# A minibinder against an AA1-like domain

The surface covered by this 84-residue minibinder centred on two strands of the target and the short alanine-glycine turn between them, with neighbouring loops around the edge. The target was an AA1-like domain-containing protein from Chaetomiaceae, possibly a single domain of it.

Target sequence: MHVSSGLITYALSFAALATATLALEPWLISELTTFSPPDRPGSSPHSVINATISDPNDQTPVTAFCAATWTFEESPYGTVNACSEVPGGRWRFAMLEAADGEPSPTTNFKLRFELDKDGQTLAGTASFRVGENLSGLCSAGGVCSFSLKKENTPFAVKQTLEN

Starting binder: MKFTRKQVKEKLKYRQRVLKREGLKSEIYAKLLDDGNADVITKIEDGYFKQKLEPDGDDGLDDVEEITEEDFKNMLKYFEDILD

Computed backbone of the complex, before any changes:
Amino acid sequence: MHVSSGLITYALSFAALATATLALEPWLISELTTFSPPDRPGSSPHSVINATISDPNDQTPVTAFCAATWTFEESPYGTVNACSEVPGGRWRFAMLEAADGEPSPTTNFKLRFELDKDGQTLAGTASFRVGENLSGLCSAGGVCSFSLKKENTPFAVKQTLEN
Amino acid sequence: MKFTRKQVKEKLKYRQRVLKREGLKSEIYAKLLDDGNADVITKIEDGYFKQKLEPDGDDGLDDVEEITEEDFKNMLKYFEDILD
């Protein structure tokens, strides 16, 4: 009699189903760009980061726009910035110092994204570095722009429940 | 208006200083052109770029083109390490 085999199969089916329902698709960054101004008198002193992010786990994903600016005298690290309002939750982000190499808020940094959805907070952190997943240059006038490489776009950010 | 070699060198010294401030490894090469402009090729980490500079230009990013490593190597033999 294969009742025990049927029970084992049924239990394995439940485990597989439970695993599937716990698996989340990573968030997707579709654009990420940083700008550094020239450090000359008369020029704007503002650096900029722009990013777009979406949650493909939503039935109808909507892209949020995230941005921050800072001056030469400010640190962008740890400041929490609200992203654009979209259906499906509230997005925010912060820049963090890179763990490896010389930290730079435009060429070597981390971004932590958070999403408040359905009474829960999900968070994901990713590292970005020129020479790895970012590329760009500086003009002769000293304006620098760095962006996600085409082969790294969209960029996946793995999220976890933070409670 | 035509670039002198000194003018191109000064512009590229500033670019090199800015790239160093950003913590980036770079190689910058230039070729002065008969029309008075300059072509510049730059390696920044694993990226390769070309740009035309004009003496009366705004020194922005508008004319920057990403190129392949192969294109960079082929062009390099006609360019000068003007900052060396």

All structures and binding effects described here were computed, and none was measured.

The binder's first helix lay across target C138, G142 and C144, while its loops and strands met target L137, S139 and A140.

## The helix beside the turn

The first design changed R to M at position 15. In the helix, the arginine had touched target C138, S139 and A140 and hydrogen-bonded to the C138 backbone. Predicted affinity improved over the start. Methionine kept only the S139 and A140 contacts, but elsewhere binder R21, E22 and Q51 gained contacts with target F72, F146 and S139, respectively. A smaller, uncharged side chain may have let the binder settle more closely. The change was carried forward.

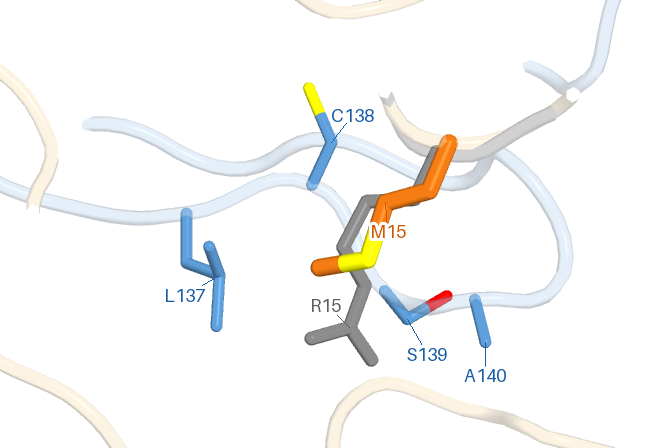
R to M at position 15, with the old side chain gray, the new one orange and target L137, C138, S139 and A140 blue. Dashes in these pictures mark polar contacts in a single prediction; the text counts only contacts that most of the models share.

## The loops and strands facing target V130 to G141

Next came K to R at position 11, in the helix, with E to V at position 45, in a loop. The lysine had grazed target A140, and the glutamate had rested against target V130. In a phrase, the prediction was far worse. The variant could not be placed reliably on the target, so no contacts could explain why.

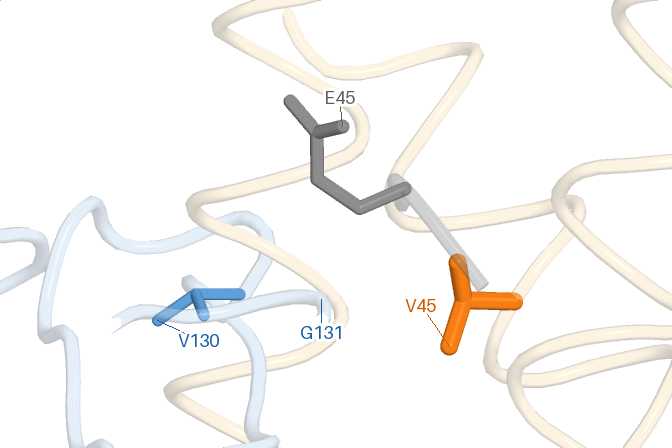
E to V at position 45, overlaid on the earlier design's pose beside target V130 and G131.

Another design paired E to D at position 45, beside target V130, with V to L at position 64, a strand site touching target L137 and S139. This variant was expected to bind far more weakly than the best design so far. Leucine kept valine's partners, but aspartate hardly reached target V130 and G131, and binder D46 lost target G131. Shortening residue 45 may have loosened the loop, though the leucine could also have contributed.

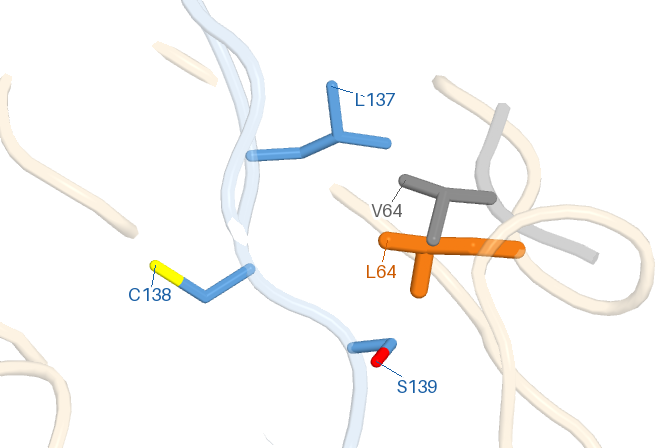
V to L at position 64, with target L137, C138 and S139.

E to Q at position 45 was then combined with D to K at position 59. E45 had touched target V130, while D59, in another loop, had touched target A140 and hydrogen-bonded through its backbone to S139 and G141. Modelled affinity worsened. Glutamine still met V130, but lysine retained only the S139 bond. A looser hold on the turn was a plausible cause, although neither change was tested alone.

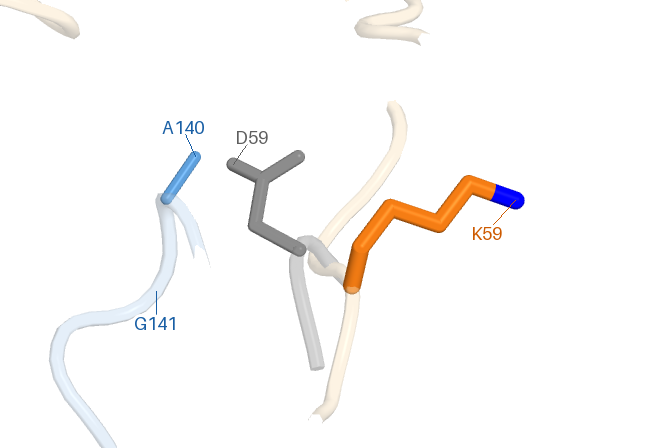
D to K at position 59, with target A140 and G141.

The next design joined K to R at position 11, near target A140, with E to D at position 45, against target V130. The computed verdict, in short, was much worse. Both residues kept those partners, while binder E22 lost target C144 and F146. Every pair that replaced E45 had fared badly, suggesting a preference for glutamate that its modest contacts did not explain.

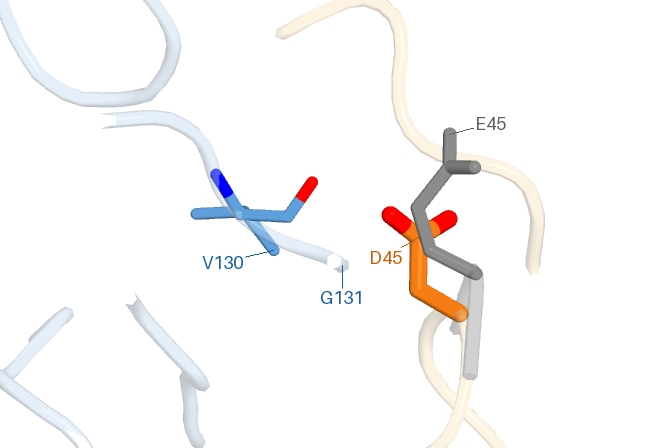
E to D at position 45, with target V130 and G131.

D to H at position 46 replaced a loop residue that touched target G131 and formed a salt bridge with target K149. Compared with the best design so far, it was expected to bind more weakly. Histidine met V130 and G131 but made no bridge, and binder M15, E22 and I44 each lost a contact. Either the missing charge or the bulkier ring might have been responsible.

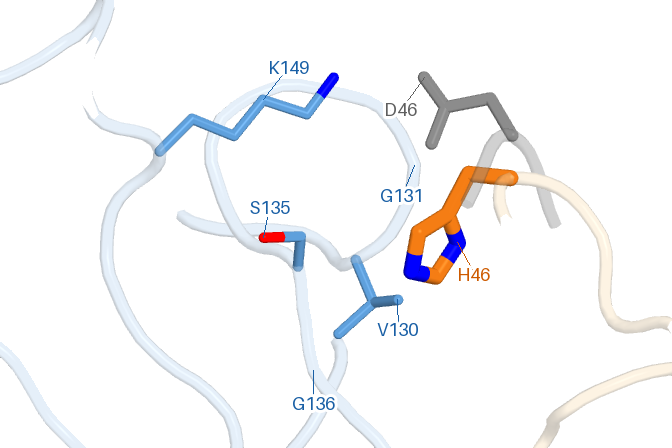
D to H at position 46, with target V130, G131, S135, G136 and K149.

D to E at position 46 altered the same bridging residue, alongside Q to E at position 51, a strand site that touched target S139 and hydrogen-bonded to the A140 backbone. Predicted affinity held about steady, and the pair was not kept. E51 preserved glutamine's interactions and also leaned on A140, while E46 only brushed target G131 and lost the bridge. The bridge therefore seemed dispensable, unless E51 compensated.

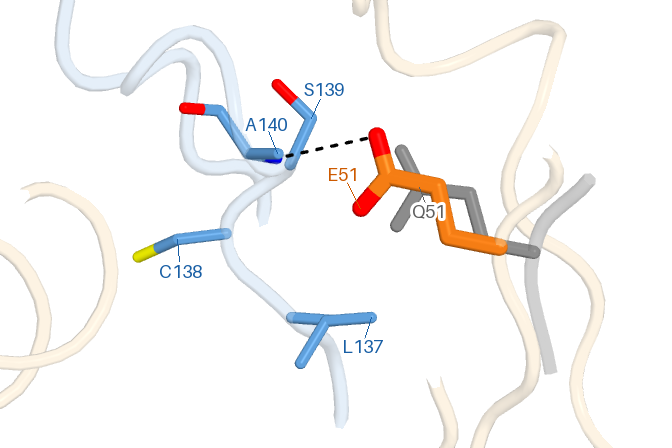
Q to E at position 51, with target L137, C138, S139 and A140.

G to P at position 47 came with F to Y at position 49. The loop glycine had no consistent partner, and the strand phenylalanine had covered target G136 and L137. In a word, the prediction was better. Proline now met G136, while tyrosine touched L137 and C138 and hydrogen-bonded to the C138 backbone. Proline may have stiffened the loop and the hydroxyl may have anchored the ring, but their effects could not be separated. Both joined M15 in the best design so far.

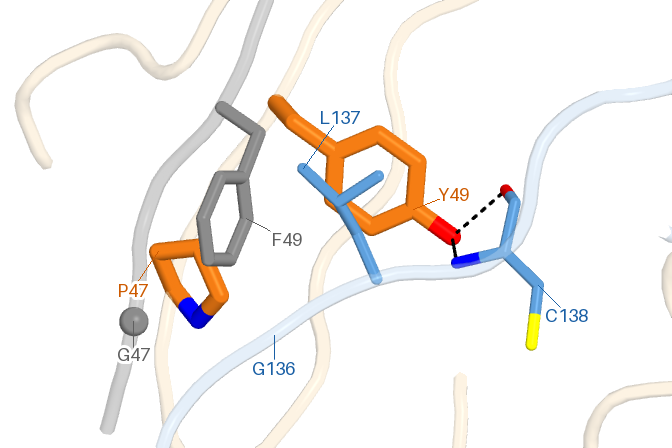
G to P at position 47 and F to Y at position 49, with target G136, L137 and C138.

## The helix face and loop around target C138

E to Y at position 22 changed a helix residue that hydrogen-bonded to target S36 and T106, bonded through its backbone to S104 and T107, and touched C144 and F146. The variant was expected to bind far more weakly than the best design so far. Tyrosine lay against T107, C144 and F146, but of the hydrogen bonds only that to S36 survived. The large ring probably could not fit glutamate's polar network.

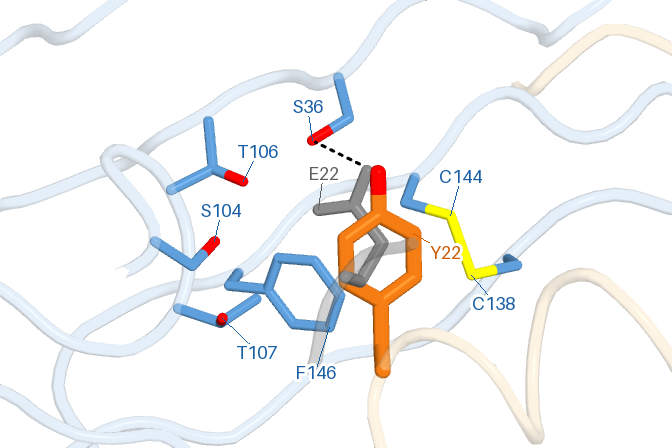
E to Y at position 22, with target S36, S104, T106, T107, C138, C144 and F146.

L to M at position 19 was paired with D to L at position 59. The helix leucine had touched target C138, and the aspartate had held target S139, A140 and G141. Computed affinity fell. Both replacements kept those interactions, so the local contacts offered no explanation, although binder Y14 lost target R40 and binder E22 lost target F146.

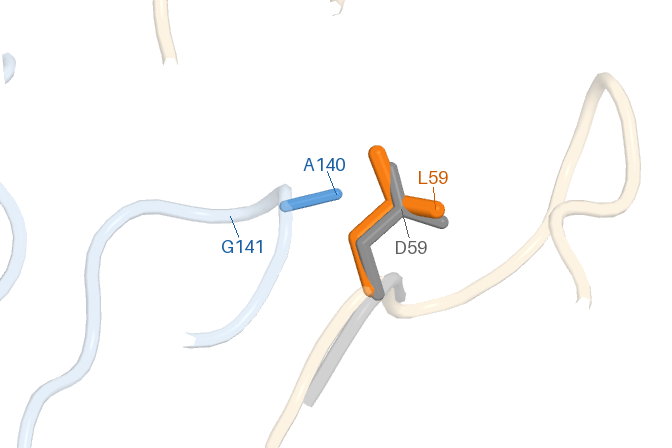
D to L at position 59, with target A140 and G141.

L to D at position 19 altered the contact with target C138 on its own. The one-word prediction was worse. Aspartate scarcely reached the cysteine, and binder Y49 no longer rested against it. A short, charged side chain was probably a poor match for this nonpolar spot.

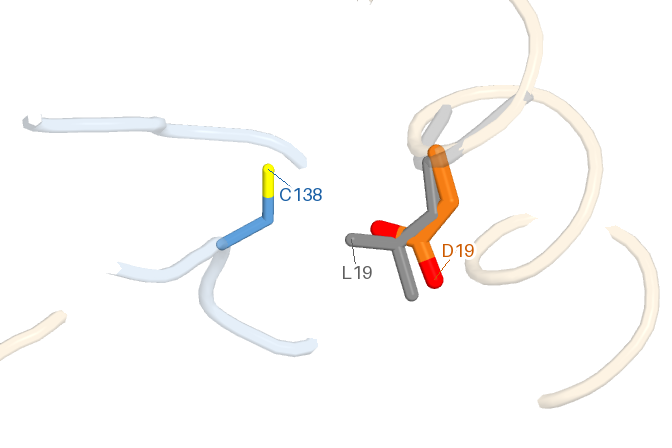
L to D at position 19, with target C138.

L to F at position 19 put an aromatic ring where leucine had met target C138. The expectation was weaker binding than for the best design so far. Phenylalanine kept that contact, and binder Y14 and R21 gained hydrogen bonds to the target backbone, but binder E22 lost target F146. Leucine's shape seemed to matter as well as its hydrophobicity.

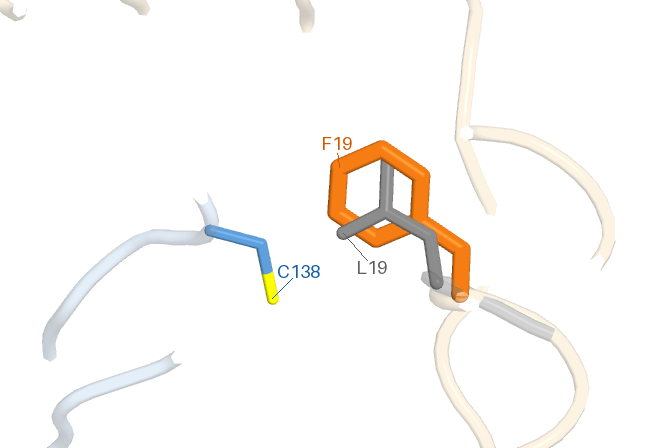
L to F at position 19, with target C138.

## The rim near target F72 and R40

R to Y at position 21, in the helix, accompanied L to R at position 61, in a loop. The arginine had touched target F72, and the leucine target S139 and V143. Predicted affinity declined. Tyrosine only skimmed F72, whereas R61 kept leucine's partners and added target L137 and a hydrogen bond to S145. Contacts lost by binder Y14, E22 and D46 may have outweighed those gains, though neither change could be singled out.

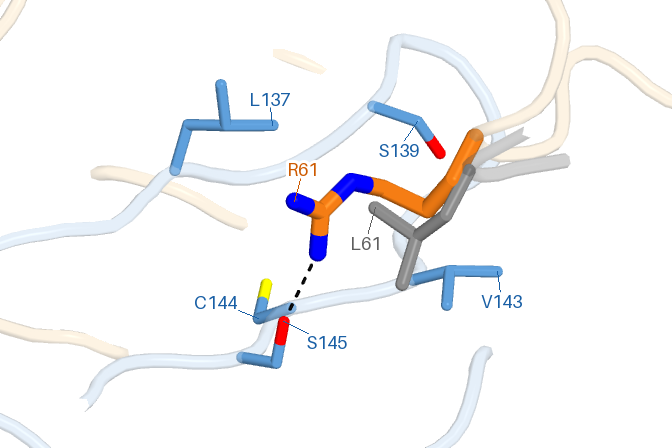
L to R at position 61, with target L137, S139, V143, C144 and S145.

Y to F at position 14 removed the hydroxyl from a helix residue that hydrogen-bonded to the target D39 backbone and lay against R40, G141 and G142. Summed up in a word, the prediction was neutral, and tyrosine stayed. Phenylalanine lost the bond but kept the other contacts and also touched D39 and A140, suggesting that the ring mattered more than the hydroxyl.

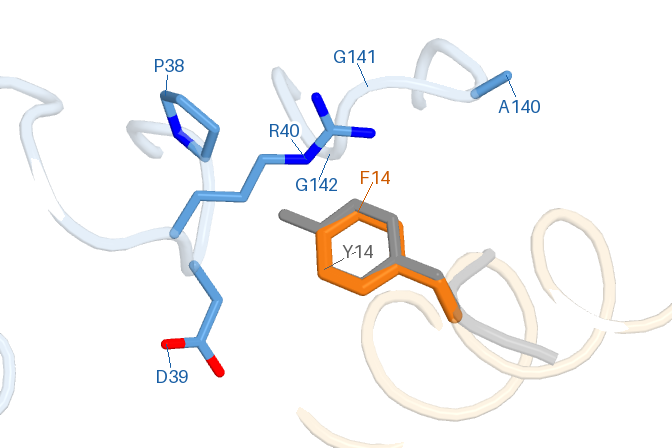
Y to F at position 14, with target P38, D39, R40, A140, G141 and G142.

Y to R at position 14 replaced that same ring between target R40 and the turn. This design was expected to bind less tightly than the best design so far. The arginine lost the ring's contacts and sat close to target R40. Lost packing and repulsion between like charges probably outweighed a new salt bridge from binder R17 to target D39.

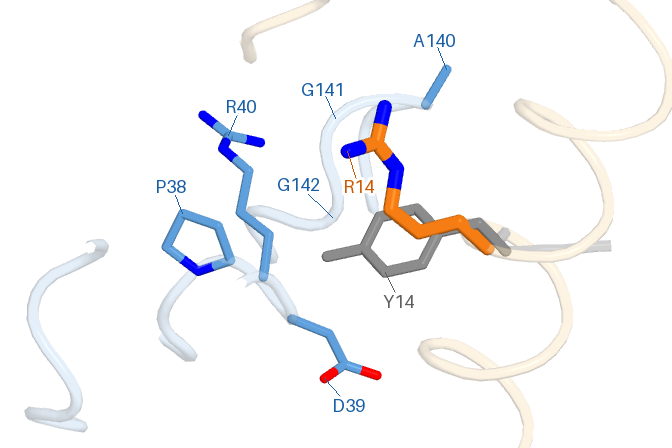
Y to R at position 14, with target P38, D39, R40, A140, G141 and G142.

## The whole interface

The best design overall carried R to M at position 15, G to P at position 47 and F to Y at position 49. It was predicted to bind far better than the start, with a confidently modelled interface.

Final binder: MKFTRKQVKEKLKYMQRVLKREGLKSEIYAKLLDDGNADVITKIEDPYYKQKLEPDGDDGLDDVEEITEEDFKNMLKYFEDILD

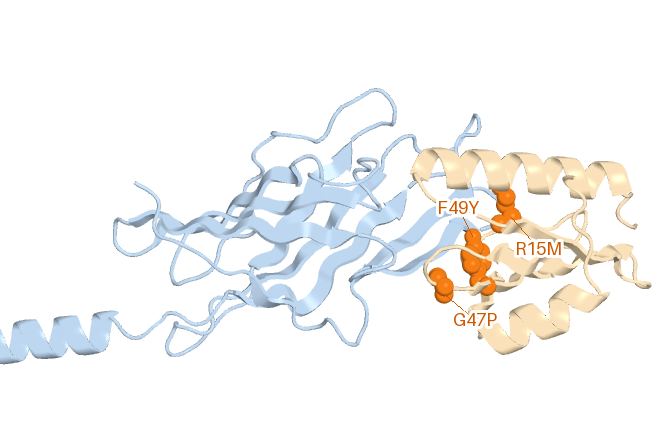
The final complex, with the target pale blue, the binder pale orange and side chains that differ from the start as orange spheres.

The predictions favored a binder helix with an aromatic ring at 14 beside target R40, methionine at 15 against the turn, leucine at 19 on target C138, and glutamate at 22 bonding to target S36 and T106. Along target G136 to C138, they favored proline at 47 together with tyrosine at 49. An acidic residue at 46 also appeared useful, as did keeping E45 and D59, although the evidence for those two came only from paired changes.

The predictions disfavored arginine at 14, aspartate or phenylalanine at 19, tyrosine at 22 and histidine at 46. Overall, they favored close-fitting, largely nonpolar side chains over the target's central strands and turn, secured by hydrogen bonds to its exposed backbone and neighbouring hydroxyl groups.